The surface this antibody Fv covers on an interferon a3-like protein from Anguilla is mostly helical, with exposed leucine and isoleucine side chains set among acidic and basic ones. All structures and binding outcomes here are predictions from modeling, not measurements.

Target sequence: MGGDITDARVHVPFPKTLYTSIHKAQVDDKVKFVHASIDQIIKLFDGNLDAVTWNRLKLEHFLIILDRQSRELQKCVSSASKYEKRLNRYFRKLKKNILKQRKYDAHSWELIRKEVLRHLQRLDLIMAATKTSVN

Starting design: VH: EVQLVESGGGLVQPGGSLRLSCAASGFTISGEWMHWVRQAPGKGLEWVAKIYTSRGKIYYADSVKGRFTISADTSKNTAYLQMNSLRAEDTAVYYCSREDQEGDHFGLAYWGQGTLVTVSS VL: DIQMTQSPSSLSASVGDRVTITCRASQDIDNFLAWYQQKPGKAPKLLIYSASKLQSGVPSRFSGSRSGTDFTLTISSLQPEDFATYYCQQIMMYGPSTFGQGTKVEIK

Predicted starting complex, target first:
């Protein structure tokens, strides 16, 4: 997958520099970032889900797993991530320019699914790094 | 001990409004799904609304959507149901209830004793 | 919306009888189903959570089972205190919830 979501005319670039910064950050900042990112991912699914191609039960289990992860991370987070505004801006663009612009059609949800997968893969790497450095 | 106490029910004319409260004790409502369930006299249970207090995620039954608003104030450990444009068919005992999120128990384990709302001319 | 079709609407049985009540979901809801008992003038009481798990303090004569979208509440040996109305509820976390229509159990 390239760096940006789908087409040459899509103006929601994947936030590579944000992940570069987080890779170098302290454990506390990494945990805060992962929590904030999972929260934003869950919120994307507040919209109209009628055209989602996923089985609704599979979507249910996916969101339950994410919610559980967010709740566990919340126990370790005392303040907001310093990257919160950048995350919020990026996810608002994702919702506006992909979901809303395409009226929550099946294609827009498939683009979101692929983008969310990219984020989750990166977040897994961040969390794996925090486990090896926490002793 | 977990307790839920509903209040705010009463007699109201059609088109009127009431606000129901559900005061929780023995647990914090933060991070919980809080529900409203109603039962018309002599009828079955009807689910009304729920809120996930940590994210403000909300769902309504179609029969109340646009007229009822569920909310929560975690600082007061209280959930609310604002009922507007009331109709005779909204006459019911209104129960507040809570899911148990620990261990993923899918069921309403905790119930209040209910508050009666009567919508009559 | 997910519809819950509960049957029968009422039944009469003797003490000691095995009683079964069924609910059918209009779509796959996995184990997101609960069973409740309600006596006149009282709030409902959770009997079975997650389709088949016995709630704390509920007698072991109550059990729940699932086959696909069909769910069953069983009372293995009916007791006089089991006179009540029983409800199923689909309780998927993300989406509206719905109750079945109820089953009134009368003891003879």
């Amino acid at each position: 997958m390239g760096g940006d979501i789908t087409d040459a005319r899509v103006h929601v670039p994947f936030p590579k520099t944000l992940y570069t910064s987080i890779h170098k950050a302290q454990v506390d900042d990494k945990v805060k970032f992962v929590h904030a990112s999972i929260d934003q991912i869950i919120k994307l699914f507040d919209g109209n889900l009628d055209a989602v191609t996923w089985n609704r039960l599979k979507l249910e289990h996916f969101l339950i797993i994410l919610d559980r992860q967010s709740r566990e991370l919340q126990k370790c987070v005392s303040s907001a991530s310093k990257y919160e505004k950048r995350l919020n801006r990026y996810f608002r663009k994702l919702k506006k320019n992909i979901l809303k612009q395409r009226k929550y059609d099946a294609h827009s949800w498939e683009l979101i699914r692929k983008e969310v997968l990219r984020h989750l893969q990166r977040l897994d790497l961040i969390m794996a790094a925090t486990k090896t450095s926490v002793n | 001990e977990v307790q839920l106490v509903e209040s705010g029910g009463g007699l109201v004319q059609p088109g009127g409004s009431l606000r129901l409260s559900c005061a929780a004790s023995g647990f914090t409502i933060s991070g919980e799904w809080m529900h409203w369930v109603r039962q018309a006299p002599g009828k079955g249970l009807e689910w009304v609304a729920k809120i996930y207090t940590s994210r403000g995620k909300i769902y309504y039954a179609d029969s109340v959507k646009g007229r009822f608003t569920i909310s929560a104030d975690t600082s007061k450990n209280t959930a609310y149901l604002q009922m507007n444009s009331l109709r005779a068919e909204d006459t019911a005992v209104y129960y507040c209830s809570r899911e148990d999120q620990e261990g993923d128990h899918f069921g309403l384990a905790y119930w209040g004793q209910g508050t009666l709302v009567t919508v009559s001319s | 919306d997910i519809q819950m079709t509960q049957s029968p609407s009422s039944l009469s049985a003797s003490v000691g009888d095995r009683v079964t009540i069924t609910c059918r979901a209009s779509q796959d809801i996995d184990n997101f189903l609960a069973w409740y008992q309600q006596k006149p003038g009282k709030a409902p009481k959770l009997l079975i959570y997650s389709a088949s798990k016995l709630q704390s303090g509920v007698p072991s004569r109550f059990s729940g089972s699932r086959s696909g979208t069909d769910f069953t509440l069983t009372i293995s040996s009916l007791q006089p205190e089991d006179f009540a109305t029983y409800y199923c509820q689909q309780i998927m976390m993300y989406g509206p919830s719905t109750f079945g229509q109820g089953t009134k159990v009368e003891i003879k």

Numbering runs sequentially along each chain. Binder residues are marked VH or VL, and all others belong to the target. Each trial modifies the best design so far, called the parent.

Trial 1. VL Phe32 lies against Leu57, Glu60, His61 and Ile64. What follows from changing VL phenylalanine 32 to tyrosine?

Result: The predicted effect is negative, and the model finds no reliable binding geometry. The added hydroxyl may be hard to accommodate in this partly nonpolar patch.

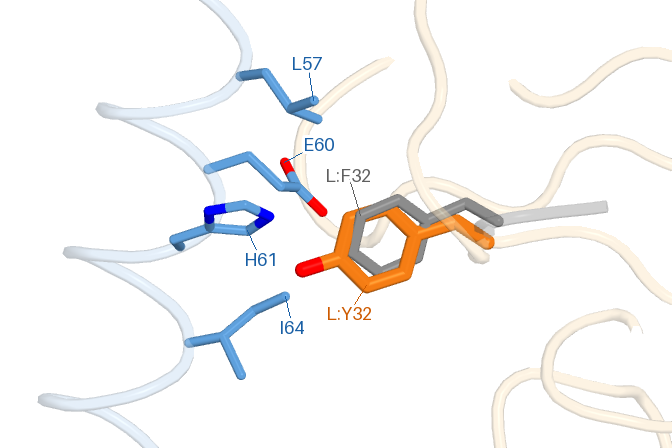
VL phenylalanine 32 to tyrosine near Leu57, Glu60, His61 and Ile64, with the old side chain gray, the new one orange and target residues blue. Each close-up shows one of several predicted models, with close polar atoms joined by dashes; the discussion ignores those that don't recur across predictions.

Trial 2. What about VL phenylalanine 32 to tryptophan at that same patch, plus VL isoleucine 29 to valine, where the isoleucine only grazes Leu57?

Result: The variant comes out far behind in the prediction, with its placement uncertain. The larger ring may crowd the patch, though the valine could also contribute.

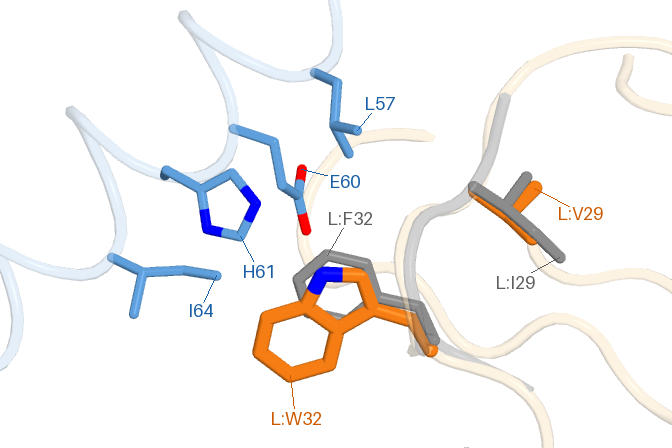
VL phenylalanine 32 to tryptophan and isoleucine 29 to valine, overlaid on the parent's pose near Leu57, Glu60, His61 and Ile64.

Trial 3. VL Asp30 rests on Leu57 and hydrogen-bonds to His61, beside the peripheral VL Ile29. How do VL isoleucine 29 to tyrosine and VL aspartate 30 to tyrosine fare?

Result: The pair is predicted to be strongly deleterious. No dependable complex emerges, perhaps because adjacent bulky rings distort CDR-L1.

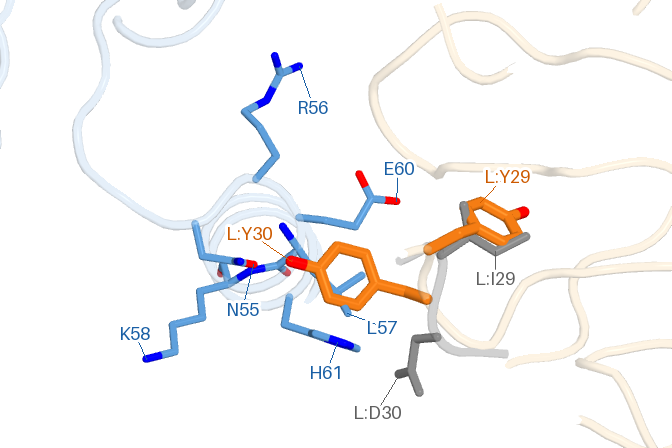
VL isoleucine 29 and aspartate 30 to tyrosine, overlaid on the parent's pose near Leu57 and His61.

Trial 4. VH Arg55 forms salt bridges with Asp39 and Asp67, touches Ile42 and hydrogen-bonds to Ser70. What if VH arginine 55 to asparagine accompanies VL aspartate 30 to serine, at the Leu57 and His61 contact?

Result: The predicted effect is sharply negative, and the binding mode is unresolved. Short, neutral asparagine cannot form the salt bridges, a plausible cause, although both replacements remain suspects.

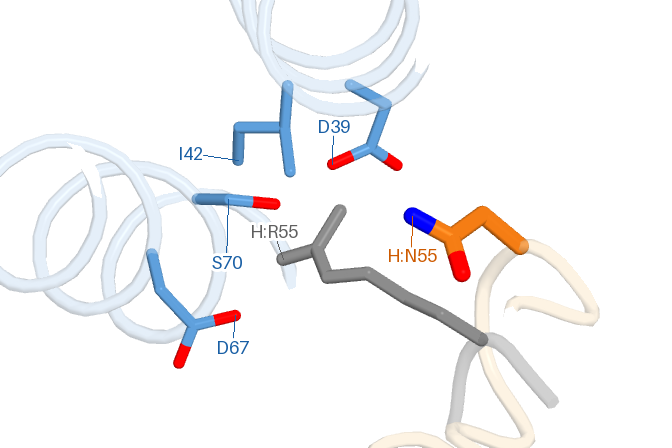
VH arginine 55 to asparagine near Asp39, Ile42, Asp67 and Ser70.

Trial 5. VL Met92 leans on Glu60, which VL Phe32 also touches. What comes of VL phenylalanine 32 to threonine with VL methionine 92 to asparagine?

Result: This design falls far behind in the prediction and cannot be placed reliably. Threonine probably covers too little of Leu57 and Ile64, but its effect is not isolated.

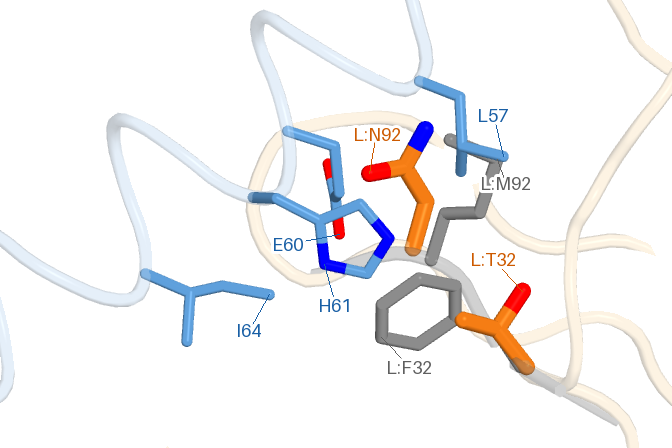
VL phenylalanine 32 to threonine and methionine 92 to asparagine, overlaid on the parent's pose near Leu57, Glu60, His61 and Ile64.

Trial 6. What does VL aspartate 30 to serine do alone, where the aspartate meets Leu57 and His61?

Result: It is predicted to be neutral, so the parent stays. Serine keeps the Leu57 contact without the His61 hydrogen bond. That bond appears dispensable, which points to the arginine replacement as the main cost in trial 4.

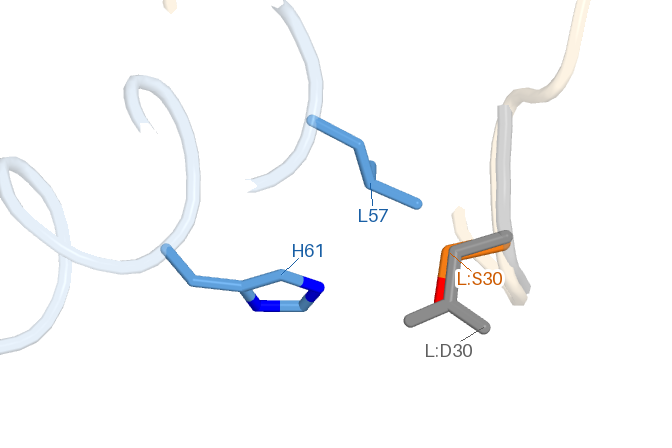
VL aspartate 30 to serine beside Leu57 and His61.

Trial 7. VH Gln101 just brushes Arg71. How does VH glutamine 101 to aspartate behave with VL aspartate 30 to phenylalanine, again beside Leu57 and His61?

Result: The prediction is strongly negative and offers no trustworthy contacts. Together with trial 3, this suggests VL position 30 has little room for a ring, though neither trial tests one alone.

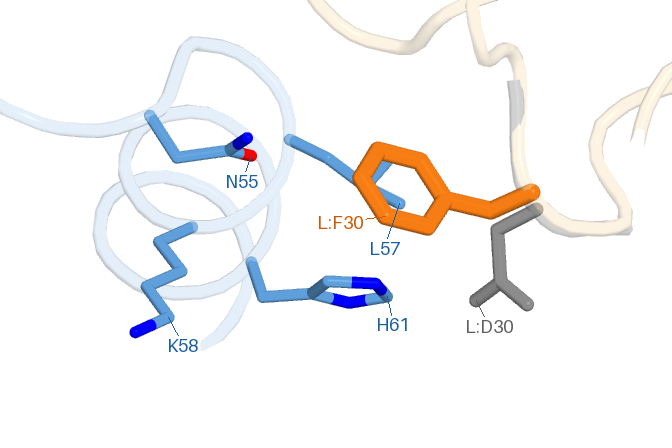
VL aspartate 30 to phenylalanine, overlaid on the parent's pose near Leu57 and His61.

Trial 8. VL Met93 touches Ile64 and hydrogen-bonds to Glu60 through its backbone. What is the effect of VL methionine 93 to asparagine?

Result: Predicted binding is essentially unchanged, and the parent is retained. The Ile64 contact goes while the backbone bond survives, suggesting that the main chain matters more here.

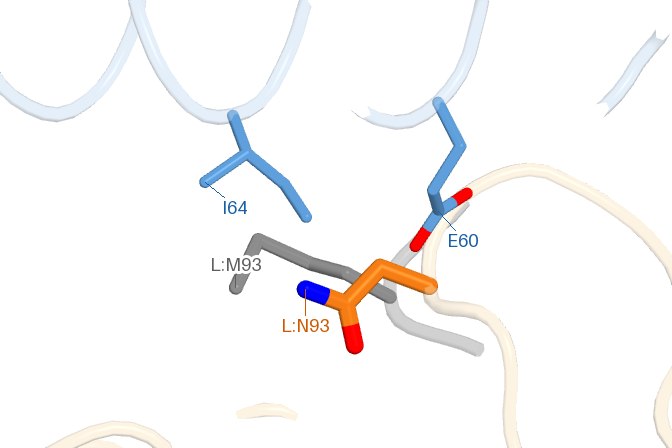
VL methionine 93 to asparagine beside Glu60 and Ile64.

Trial 9. VL Gly95 has no consistent contact with the target. What happens with VL glycine 95 to threonine?

Result: The replacement is predicted to be beneficial and enters the parent. Threonine only skims Arg56, which hardly explains the gain. It may instead restrain CDR-L3, being less flexible than glycine.

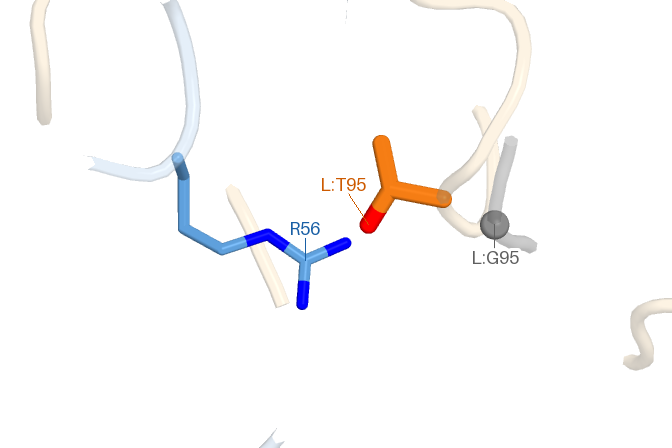
VL glycine 95 to threonine near Arg56.

Trial 10. VH Tyr52 rests on and hydrogen-bonds to Asp67, a partner of VH Arg55 along with Asp39, Ile42 and Ser70. What do VH tyrosine 52 to glutamate and VH arginine 55 to tyrosine produce?

Result: The predicted effect is heavily negative, with no convincing arrangement of the complex. Removing a positive charge and adding a negative one beside the aspartates likely turns attraction into repulsion.

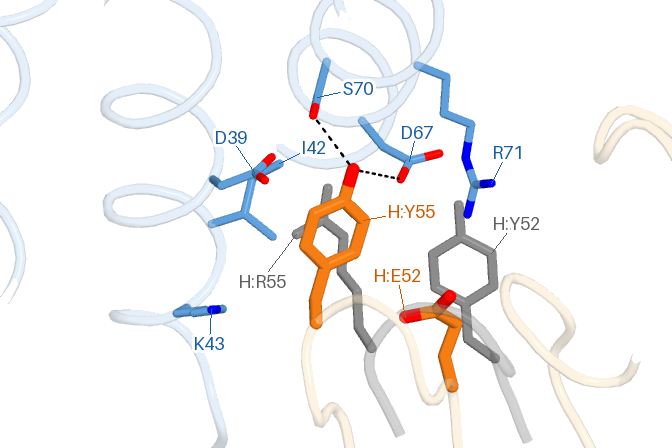
VH tyrosine 52 to glutamate and arginine 55 to tyrosine near Asp39, Ile42, Asp67 and Ser70.

Trial 11. In the current parent, VH Lys57 hydrogen-bonds to the Asp46 backbone and VL Met92 lies against Glu60. How do VH lysine 57 to asparagine and VL methionine 92 to serine compare?

Result: The pair comes out ahead in the prediction and is carried forward. VH Asn57 bonds to the backbone of Ile42 and Phe45, while VL Ser92 adds a hydrogen bond to Glu60. VH Tyr59 engages Phe45 and Asp46, and VH Arg55 settles against Asp39 but drops its Ser70 bond. VH Tyr52 releases Asp67. Short polar side chains may fit these sites more closely, but neither replacement can be credited alone.

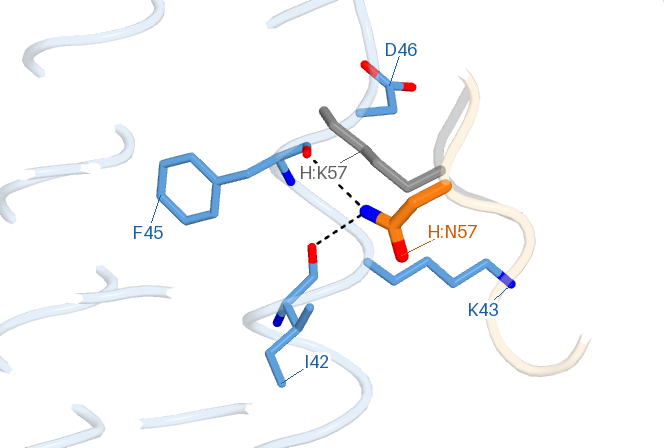
VH lysine 57 to asparagine near Ile42, Phe45 and Asp46, with the old binder overlaid on the new pose.

Trial 12. VL Tyr94 now contacts Ile42, Leu63 and Asp67, hydrogen-bonding to Asp67 and, through its backbone, to Glu60. What about VL tyrosine 94 to arginine with VL phenylalanine 32 to methionine, on the patch from Leu57 to Ile64?

Result: They are predicted to be highly deleterious, leaving the geometry in doubt. Flexible chains probably substitute poorly for rings on these nonpolar surfaces, even with Asp67 available to arginine.

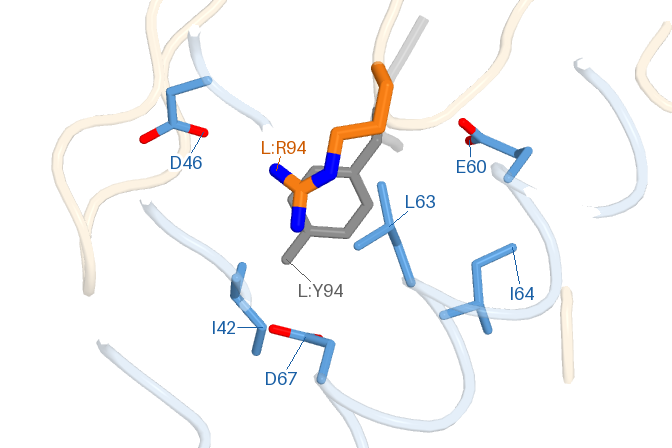
VL tyrosine 94 to arginine near Ile42, Glu60, Leu63, Ile64 and Asp67.

Trial 13. VH Arg55 still pairs with Asp39 and Asp67 and touches Ile42, while VL Ile29 grazes Leu57. What follows from VH arginine 55 to tyrosine with VL isoleucine 29 to leucine?

Result: The prediction puts this variant far behind. VH Tyr55 hydrogen-bonds to Asp39 and Ser70 and lies against Asp39, Ile42 and Lys43. VL Leu29 remains peripheral, and VL Tyr94 gains Ile64. These contacts apparently cannot make up for the salt bridges, although the leucine may share the cost.

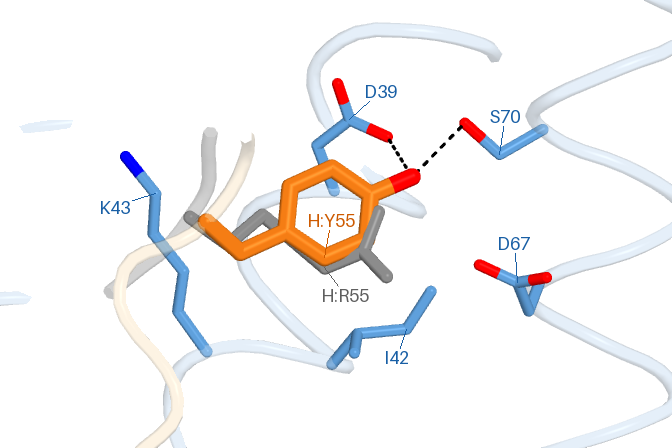
VH arginine 55 to tyrosine among Asp39, Ile42, Lys43, Asp67 and Ser70.

Trial 14. VH Ser54 makes no lasting target contact, whereas VL Tyr94 meets Ile42, Glu60, Leu63 and Asp67. What do VH serine 54 to tyrosine and VL tyrosine 94 to phenylalanine do?

Result: The predicted effect is positive, and both join the parent. VH Tyr54 hydrogen-bonds to His35 and Ser70 and covers Ser70, Arg71 and Gln74. VL Phe94 gives up the Asp67 hydrogen bond but adds packing on Glu60 and Ile64. VH Tyr52 regains Asp67 and VH Asn57 bonds to Asp46 rather than Ile42, while VH Tyr59 disengages. A wider footprint and better nonpolar packing could each contribute.

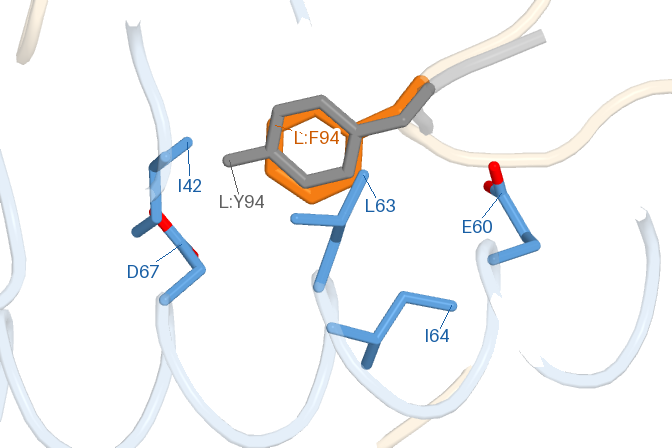
VL tyrosine 94 to phenylalanine among Ile42, Glu60, Leu63, Ile64 and Asp67.

Trial 15. VH Gly31 hydrogen-bonds to Arg71 through its backbone, and VL Met93 now touches Ile64 and Asp67 besides bonding to Glu60. How do VH glycine 31 to tyrosine and VL methionine 93 to asparagine fare?

Result: Their predicted effect is strongly negative. VH Tyr31 lies on Arg71 and Gln74 without the backbone bond, and VL Asn93 keeps only its Glu60 bond. VH Arg55 recovers Ser70 but loses packing on Asp39 and Lys43, and VL Ser92 loosens against Glu60. Trial 8 makes the tyrosine the likelier cause, though the methionine may matter more in this parent.

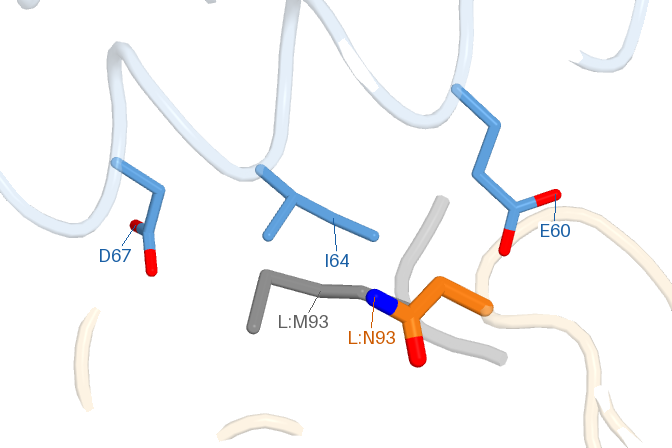
VL methionine 93 to asparagine near Glu60, Ile64 and Asp67.

The best design is that of trial 14, carrying VH Tyr54 and Asn57 with VL Ser92, Phe94 and Thr95. It is far ahead of the start in the prediction, with a confidently modeled interface.

Final design: VH: EVQLVESGGGLVQPGGSLRLSCAASGFTISGEWMHWVRQAPGKGLEWVAKIYTYRGNIYYADSVKGRFTISADTSKNTAYLQMNSLRAEDTAVYYCSREDQEGDHFGLAYWGQGTLVTVSS VL: DIQMTQSPSSLSASVGDRVTITCRASQDIDNFLAWYQQKPGKAPKLLIYSASKLQSGVPSRFSGSRSGTDFTLTISSLQPEDFATYYCQQISMFTPSTFGQGTKVEIK

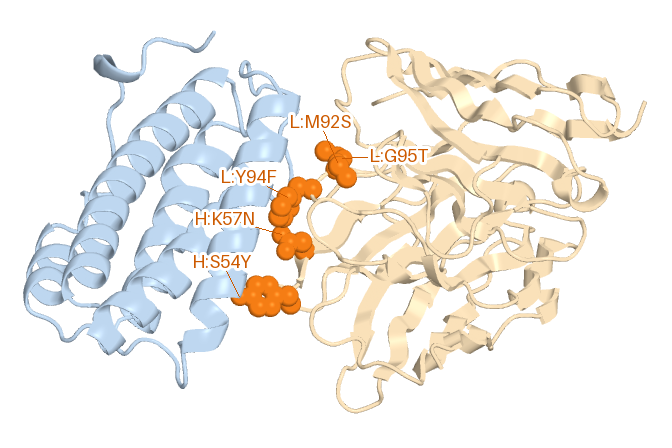
The final complex, with the target pale blue, the binder pale orange and side chains that differ from the start as orange spheres.

The predictions favor phenylalanine at VL 32 and 94 to cover the nonpolar surface of Ile42, Leu57, Leu63 and Ile64, and arginine at VH 55 to pair with Asp39 and Asp67. Around these, the favored design has tyrosines at VH 52 and 54 reaching Asp67, His35 and Ser70, and retains the salt bridge from VH Asp104 to Arg68. Short polar residues suit VH 57 near Asp46 and VL 92 at Glu60, which also bonds to the CDR-L3 backbone. Threonine is preferred over glycine at VL 95.

The same predictions argue against replacing VL Phe32 or VH Arg55, adding negative charge near Asp67, or putting rings at VL 30 or VH 31, although most of that evidence comes from paired replacements.